# Side-chain swaps in a nanobody against a CENP-V/GFA domain

The surface this nanobody covers centres on a cysteine-bearing loop near the target's N-terminus, flanked by short strands, a histidine and acidic side chains. The target is a CENP-V/GFA domain-containing protein from Gammaproteobacteria. All structures and outcomes here are computed predictions, untested by experiment.

Target: MLSGSCLCGAVSYEIDAPIESASHCHCSQCRKAHGAAFATYGKVRREAFRYVAGADAVAEYHSSPGVTRTFCRHCGSNLQWLGGNEDPTYTSIALGTLDSPLPSVAQRHIYVGSKADWYVIADDLPQEHQY

Starting nanobody: QVQLQESGGGLVQAGGSLRLSCAASGIIIGTVSMAWYRQTPGKQRERIAIIIPGDITLYVDSVKGRFTISRDDAKNTMYLQMNSLIPEDTAVYYCNLQAWRGGEKVSFWGRGTQVTVSS

The predicted pose of the binder on its target:
Amino acid sequence: MLSGSCLCGAVSYEIDAPIESASHCHCSQCRKAHGAAFATYGKVRREAFRYVAGADAVAEYHSSPGVTRTFCRHCGSNLQWLGGNEDPTYTSIALGTLDSPLPSVAQRHIYVGSKADWYVIADDLPQEHQY
Amino acid sequence: QVQLQESGGGLVQAGGSLRLSCAASGIIIGTVSMAWYRQTPGKQRERIAIIIPGDITLYVDSVKGRFTISRDDAKNTMYLQMNSLIPEDTAVYYCNLQAWRGGEKVSFWGRGTQVTVSS
């Protein structure tokens, strides 16, 4: 069982399955949504993810056709990424909101063709130009 | 040292009211999020109310309209006003405070106070 929460604590969630993989997404939407060089999302079965408190504080932003980003309306923490080309039985979780330790998971950089010009990837993780 | 002390629990008849208090020391509560949890035997603690900076409050559906969370920054104390109590509200009530220490989130808990609602 993994758990996480937003910055202000209004929203919390639990995950009762492993996070199967993590992506460091360098696309410009993720950079703008997080105010950062990239956003890190963990992939998990939708049925395993649940909001355990503060679901009514979760807001949605439909950032492109078929894509939904959820966040806490009070503090702005990003929570889920849903849709797009992702298998609909999965959801992606903004890993910066985890409160639990995360066991080693497979990680990769995606959309590195859109990487911020001021950031240098210095690890040996796999890189995908597009995803 | 951050310490939390709950008070105000007890036995009350259904339809009655209680006010719980959580006195904090070692931290100024106006800058942090604080919550009330409750636990019945054999179940996990559940958060029933939270107050976050800016005095924004959220409640679980089972207590909305009946319970009010508040705080008094001058007394460094959080409260839970519990009205229209029902036997299902019988539980140990815990005060919780979450603070950031050295870049890490740290939870602090009180010892709990028993609330028993008789029919």

Numbering runs sequentially along each chain, without an antibody scheme. Each mutant is built on and compared with the reference, the best design so far. Swapped residues always belong to the binder.

## T31N + V32A

Neither Thr31 nor Val32 in CDR1 has a steady target contact. Does swapping them matter?

Result: The pair is predicted to be helpful and becomes the reference. Asn31 and Ala32 make no steady contact either, so the contacts do not explain the gain.

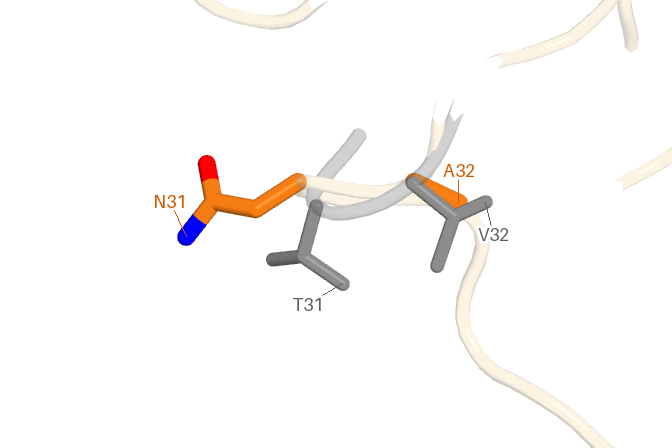
T31N + V32A, with old side chains gray and new ones orange; target residues, blue in close-ups, are too distant to appear. Only one of the repeated predictions is pictured each time, with dashes for its possible hydrogen bonds; only those that persist from model to model count as bonds in the text.

## W100Y

Trp100 in CDR3 packs against the target's Leu7. How does tyrosine compare?

Result: The modelled interaction gets stronger, and Tyr100 is carried forward. It keeps the packing and adds a hydrogen bond to Leu7's backbone, the likely source of the gain. The binder's Arg47 also comes to rest against target Ala53.

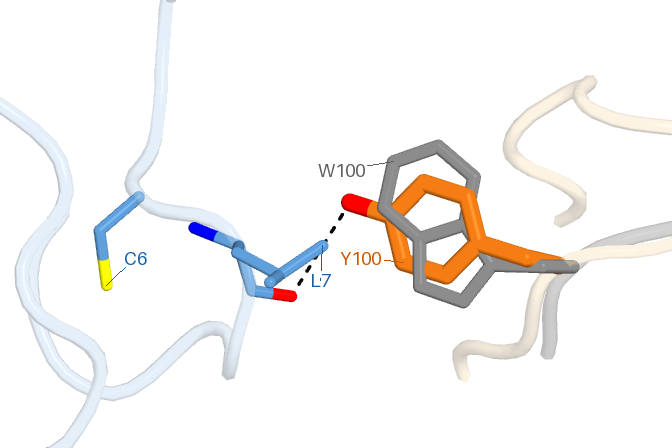
W100Y beside target Cys6 and Leu7.

## I56V

Ile56 in CDR2 only grazes the target's His74 in the reference. What does removing one carbon do?

Result: Predicted binding is essentially unchanged, and Ile56 stays. Valine packs against His74, suggesting that either modest, branched side chain fits.

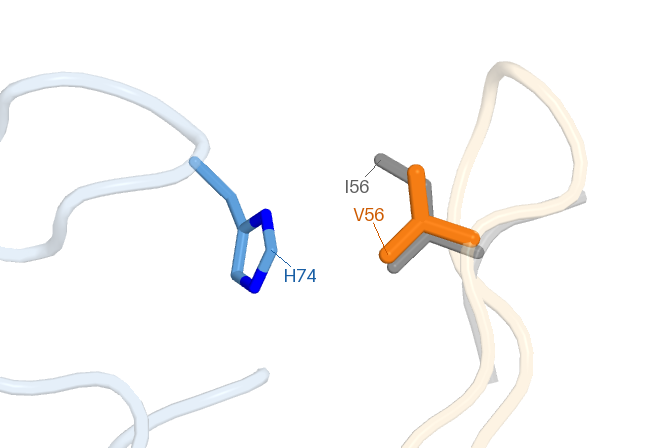
I56V beside target His74.

## S33R

Ser33 in CDR1 hydrogen-bonds to the backbone of the target's Cys8. What happens with a long, charged arginine?

Result: The swap is expected to reduce affinity sharply. Arg33 loses the bond and merely brushes Cys8 and Gly9, although the binder's Leu58 gains packing on target Ala10. A small polar group probably suits this close approach to the backbone.

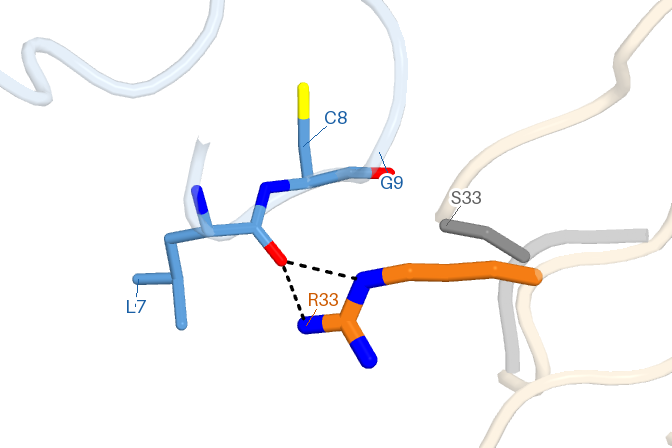
S33R beside target Leu7, Cys8 and Gly9.

## S33I + Y100F

Ser33 and Tyr100 hydrogen-bond to the target backbone at Cys8 and Leu7, respectively. How do nonpolar replacements fare?

Result: Predicted binding is greatly reduced. Ile33 packs against Cys8 and Phe100 against Leu7, but both bonds vanish. Elsewhere, the binder's Leu58 gains packing on target Ala10 while Arg47 leaves Ala53. Losing the hydroxyls is the likely cost, though the blame cannot be divided.

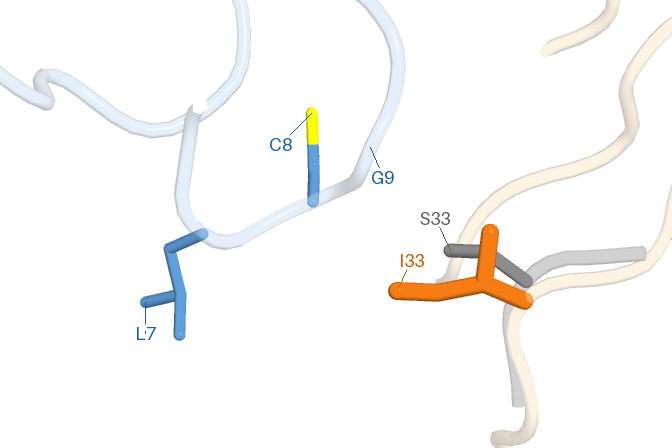
S33I beside target Leu7, Cys8 and Gly9.

## I50Y

Ile50 in CDR2 lies against the target's Gly9. What does an aromatic ring do here?

Result: It is predicted to be very harmful, and the binder can no longer be placed with confidence. Glycine lets a partner come right up to the backbone, which may leave no room for a ring.

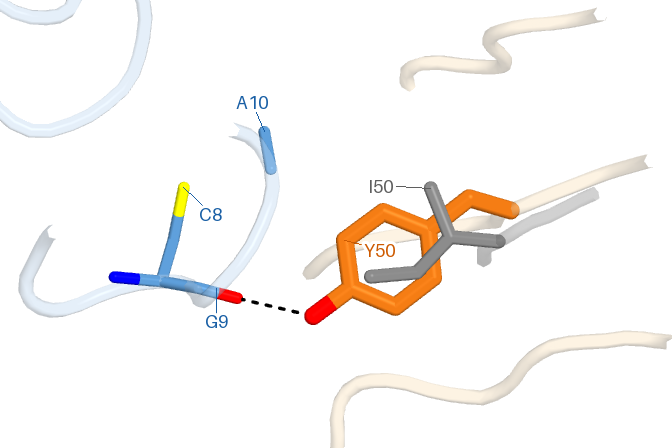
I50Y beside target Cys8, Gly9 and Ala10.

## I50L + I52F

In CDR2, Ile50 covers the target's Gly9, and Ile52 its Cys8 and His74. How do other hydrophobic shapes compare?

Result: The modelled interaction gets much weaker, with no reliable binding geometry. Hydrophobicity alone seems insufficient, though either shape change could be responsible.

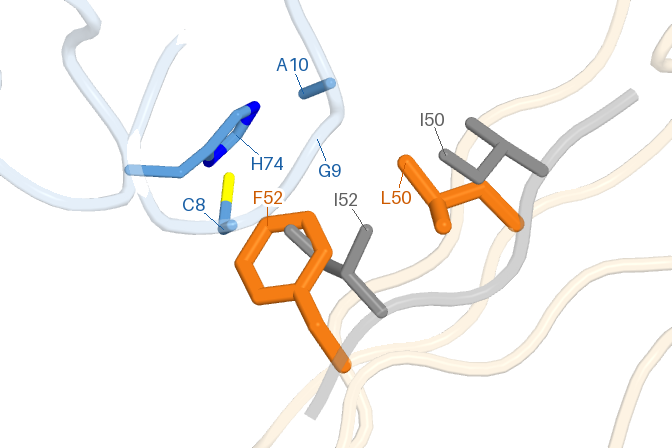
I50L + I52F beside target Cys8, Gly9, Ala10 and His74.

## R101Q

Arg101 in CDR3 has no lasting target contact. Does its charge matter?

Result: The swap is predicted to be harmless but no help, so Arg101 remains. Gln101 also stays clear of the target, which probably explains the tolerance.

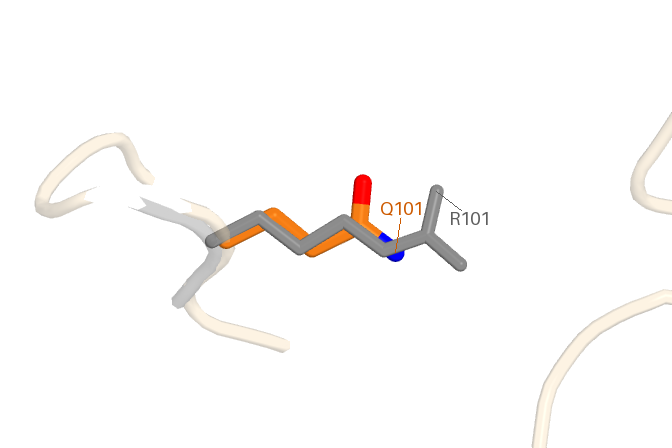
R101Q, with no target residue near enough to draw.

## N31I + Y100W

Asn31 has no steady contact, while Tyr100 packs against and hydrogen-bonds to the target's Leu7. What follows from introducing isoleucine and restoring tryptophan?

Result: The pair is predicted to diminish binding. Ile31 makes no steady contact, and Trp100 packs without the backbone bond. This agrees with the earlier W100Y mutant, though Ile31 may contribute.

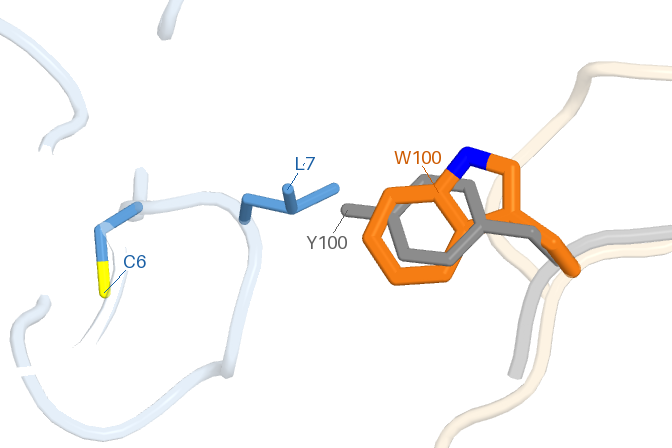
Y100W beside target Cys6 and Leu7.

## I56W

Ile56 sits lightly against the target's His74. What does a much larger side chain do?

Result: Predicted binding is reduced. Trp56 packs against His74, but the binder's Arg47 loses target Ala53. Valine packed here at no cost, so bulk may be nudging the binder out of position.

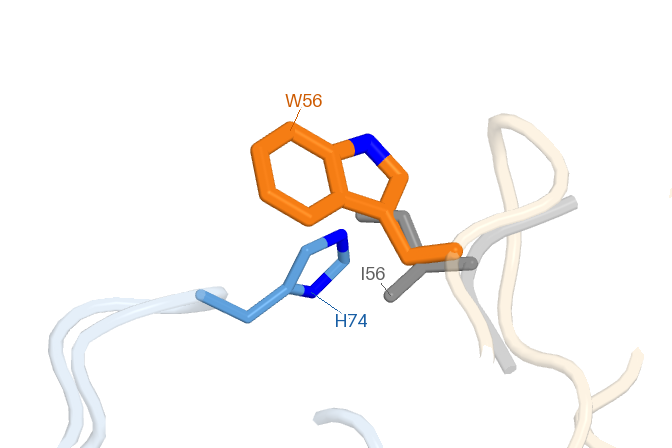
I56W beside target His74.

## I52A + L58I

Ile52 packs against the target's Cys8 and His74, while Leu58 skims Ala10, Asp56, Ala57 and His74. What if the first shrinks and the second branches differently?

Result: Affinity is expected to fall steeply, and the binder's placement becomes uncertain. Alanine plausibly leaves a gap over Cys8 and His74, but neither swap is tested alone.

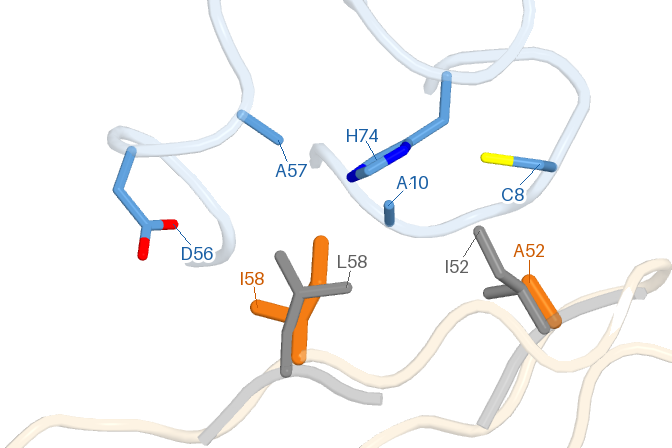
I52A + L58I beside target Cys8, Ala10, Asp56, Ala57 and His74.

## Y100L + K105L

Tyr100 holds the target's Leu7. Lys105, also in CDR3, hydrogen-bonds to target Ser5 and forms a salt bridge with Asp99. How do leucines fare at both positions?

Result: The modelled interaction gets weaker. Leu100 has no steady contact, Leu105 only brushes Leu7, and the binder's Arg47 leaves target Ala53. Leucine offers neither a hydrogen-bonding group nor a charge, so both swaps may contribute.

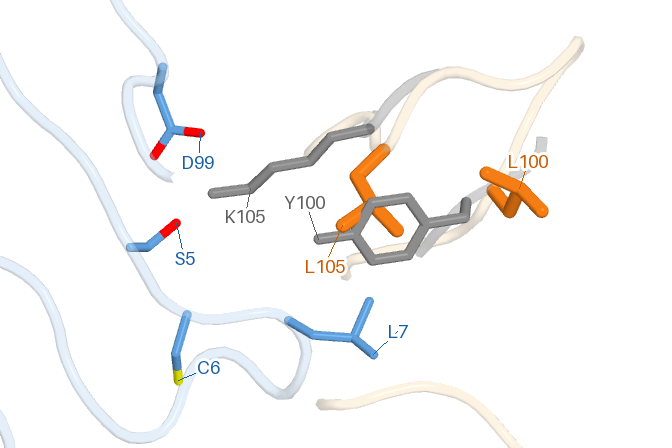
Y100L + K105L beside target Ser5, Cys6, Leu7 and Asp99.

## I56Y

Ile56 makes only glancing contact with the target's His74. How does tyrosine behave there?

Result: It is predicted to be harmful. Like tryptophan, it packs against His74 while the binder's Arg47 loses target Ala53, again suggesting too much bulk.

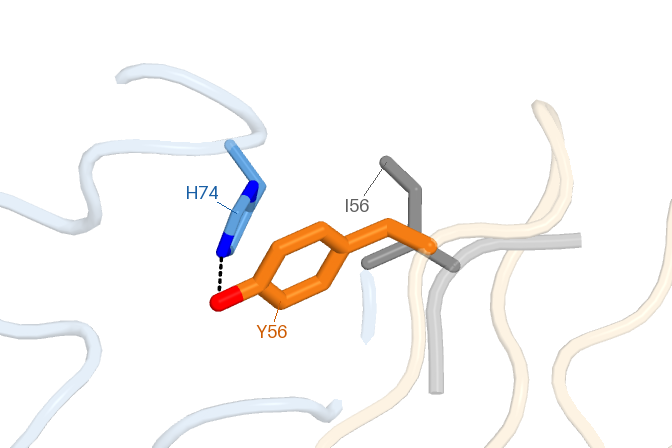
I56Y beside target His74.

## Q98I + E104Q

In CDR3, Gln98 grazes the target's Gly9 and Glu104 has no steady contact. What happens when one turns nonpolar and the other neutral?

Result: Together they are predicted to boost binding, and this mutant becomes the reference. Ile98 still only grazes Gly9, and Gln104 makes no steady contact. The contacts leave the gain unexplained, and neither swap can be credited alone.

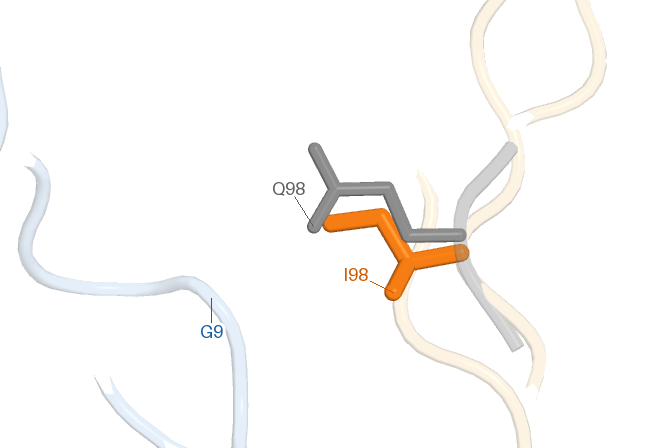
Q98I beside target Gly9.

## L58Y

Leu58 in CDR2 lightly touches the target's Ala10, Asp56, Ala57 and His74. What does tyrosine change?

Result: The swap is expected to reduce affinity. Yet Tyr58 packs against all these residues and hydrogen-bonds to His74. The contacts do not account for the loss, though fitting the ring might carry a cost.

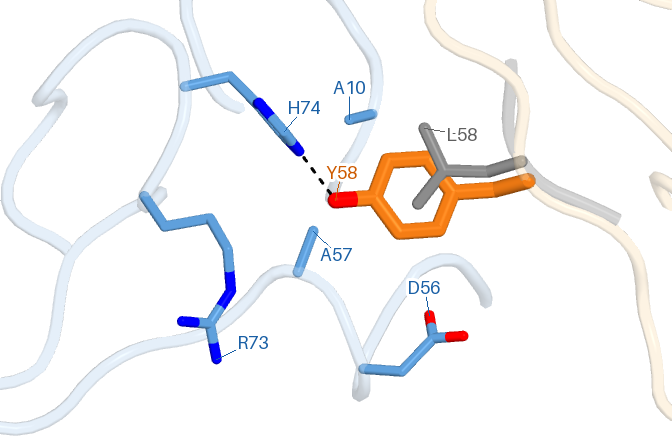
L58Y beside target Ala10, Asp56, Ala57, Arg73 and His74.

## I50T + I98N

Ile50 packs against the target's Gly9, which Ile98 just reaches. How do polar replacements compare?

Result: Predicted binding is sharply reduced. Thr50 scarcely reaches Gly9 and Asn98 has no steady contact, although the binder's Leu58 gains packing on target Ala10. Loss of nonpolar cover over Gly9 is a plausible cause, with neither swap isolated.

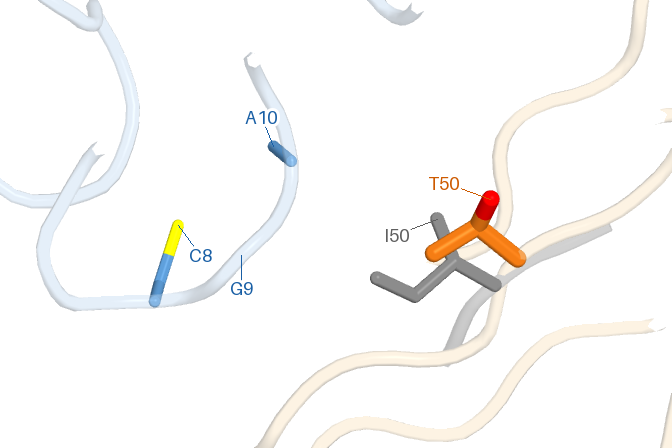
I50T beside target Cys8, Gly9 and Ala10.

## The final design

The best design carries T31N + V32A + W100Y + Q98I + E104Q. Its predicted binding is greatly improved over the start, and its modelled interface is moderately confident.

Final nanobody: QVQLQESGGGLVQAGGSLRLSCAASGIIIGNASMAWYRQTPGKQRERIAIIIPGDITLYVDSVKGRFTISRDDAKNTMYLQMNSLIPEDTAVYYCNLIAYRGGQKVSFWGRGTQVTVSS

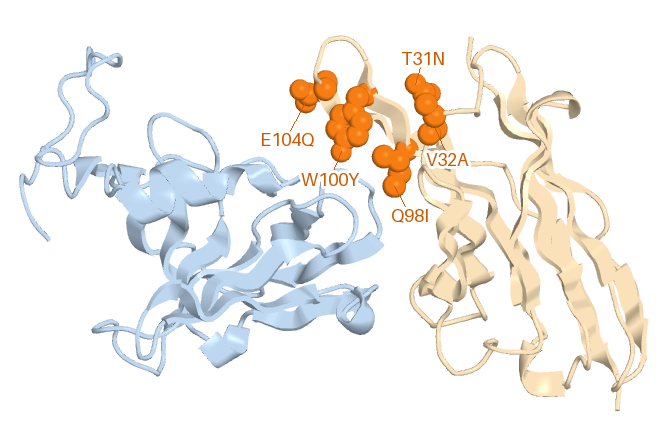
The final complex, with the target pale blue, the binder pale orange and side chains that differ from the start as orange spheres.

## What this target wants

The predictions favor hydrogen bonds to the target's backbone from Leu7 to Ala10. On the binder, small, polar Ser33 meets Cys8, and Tyr100 both packs against and bonds to Leu7. Framework Arg47, never swapped, bonds to Gly9 and Ala10. Beside this stretch, positively charged Lys105 pairs with the target's Asp99 and reaches Ser5.

They also favor compact hydrophobic side chains in CDR2: Ile50 over the target's Gly9, Ile52 over Cys8, Ala10 and His74, and isoleucine or valine at binder position 56. Every mutant altering Ile50 or Ile52 fares far worse, though most carry a second swap.

The models argue against aromatic rings at binder positions 50, 56 and 58, and against giving up the hydroxyls at 33 and 100. Added contact does not by itself improve predicted binding.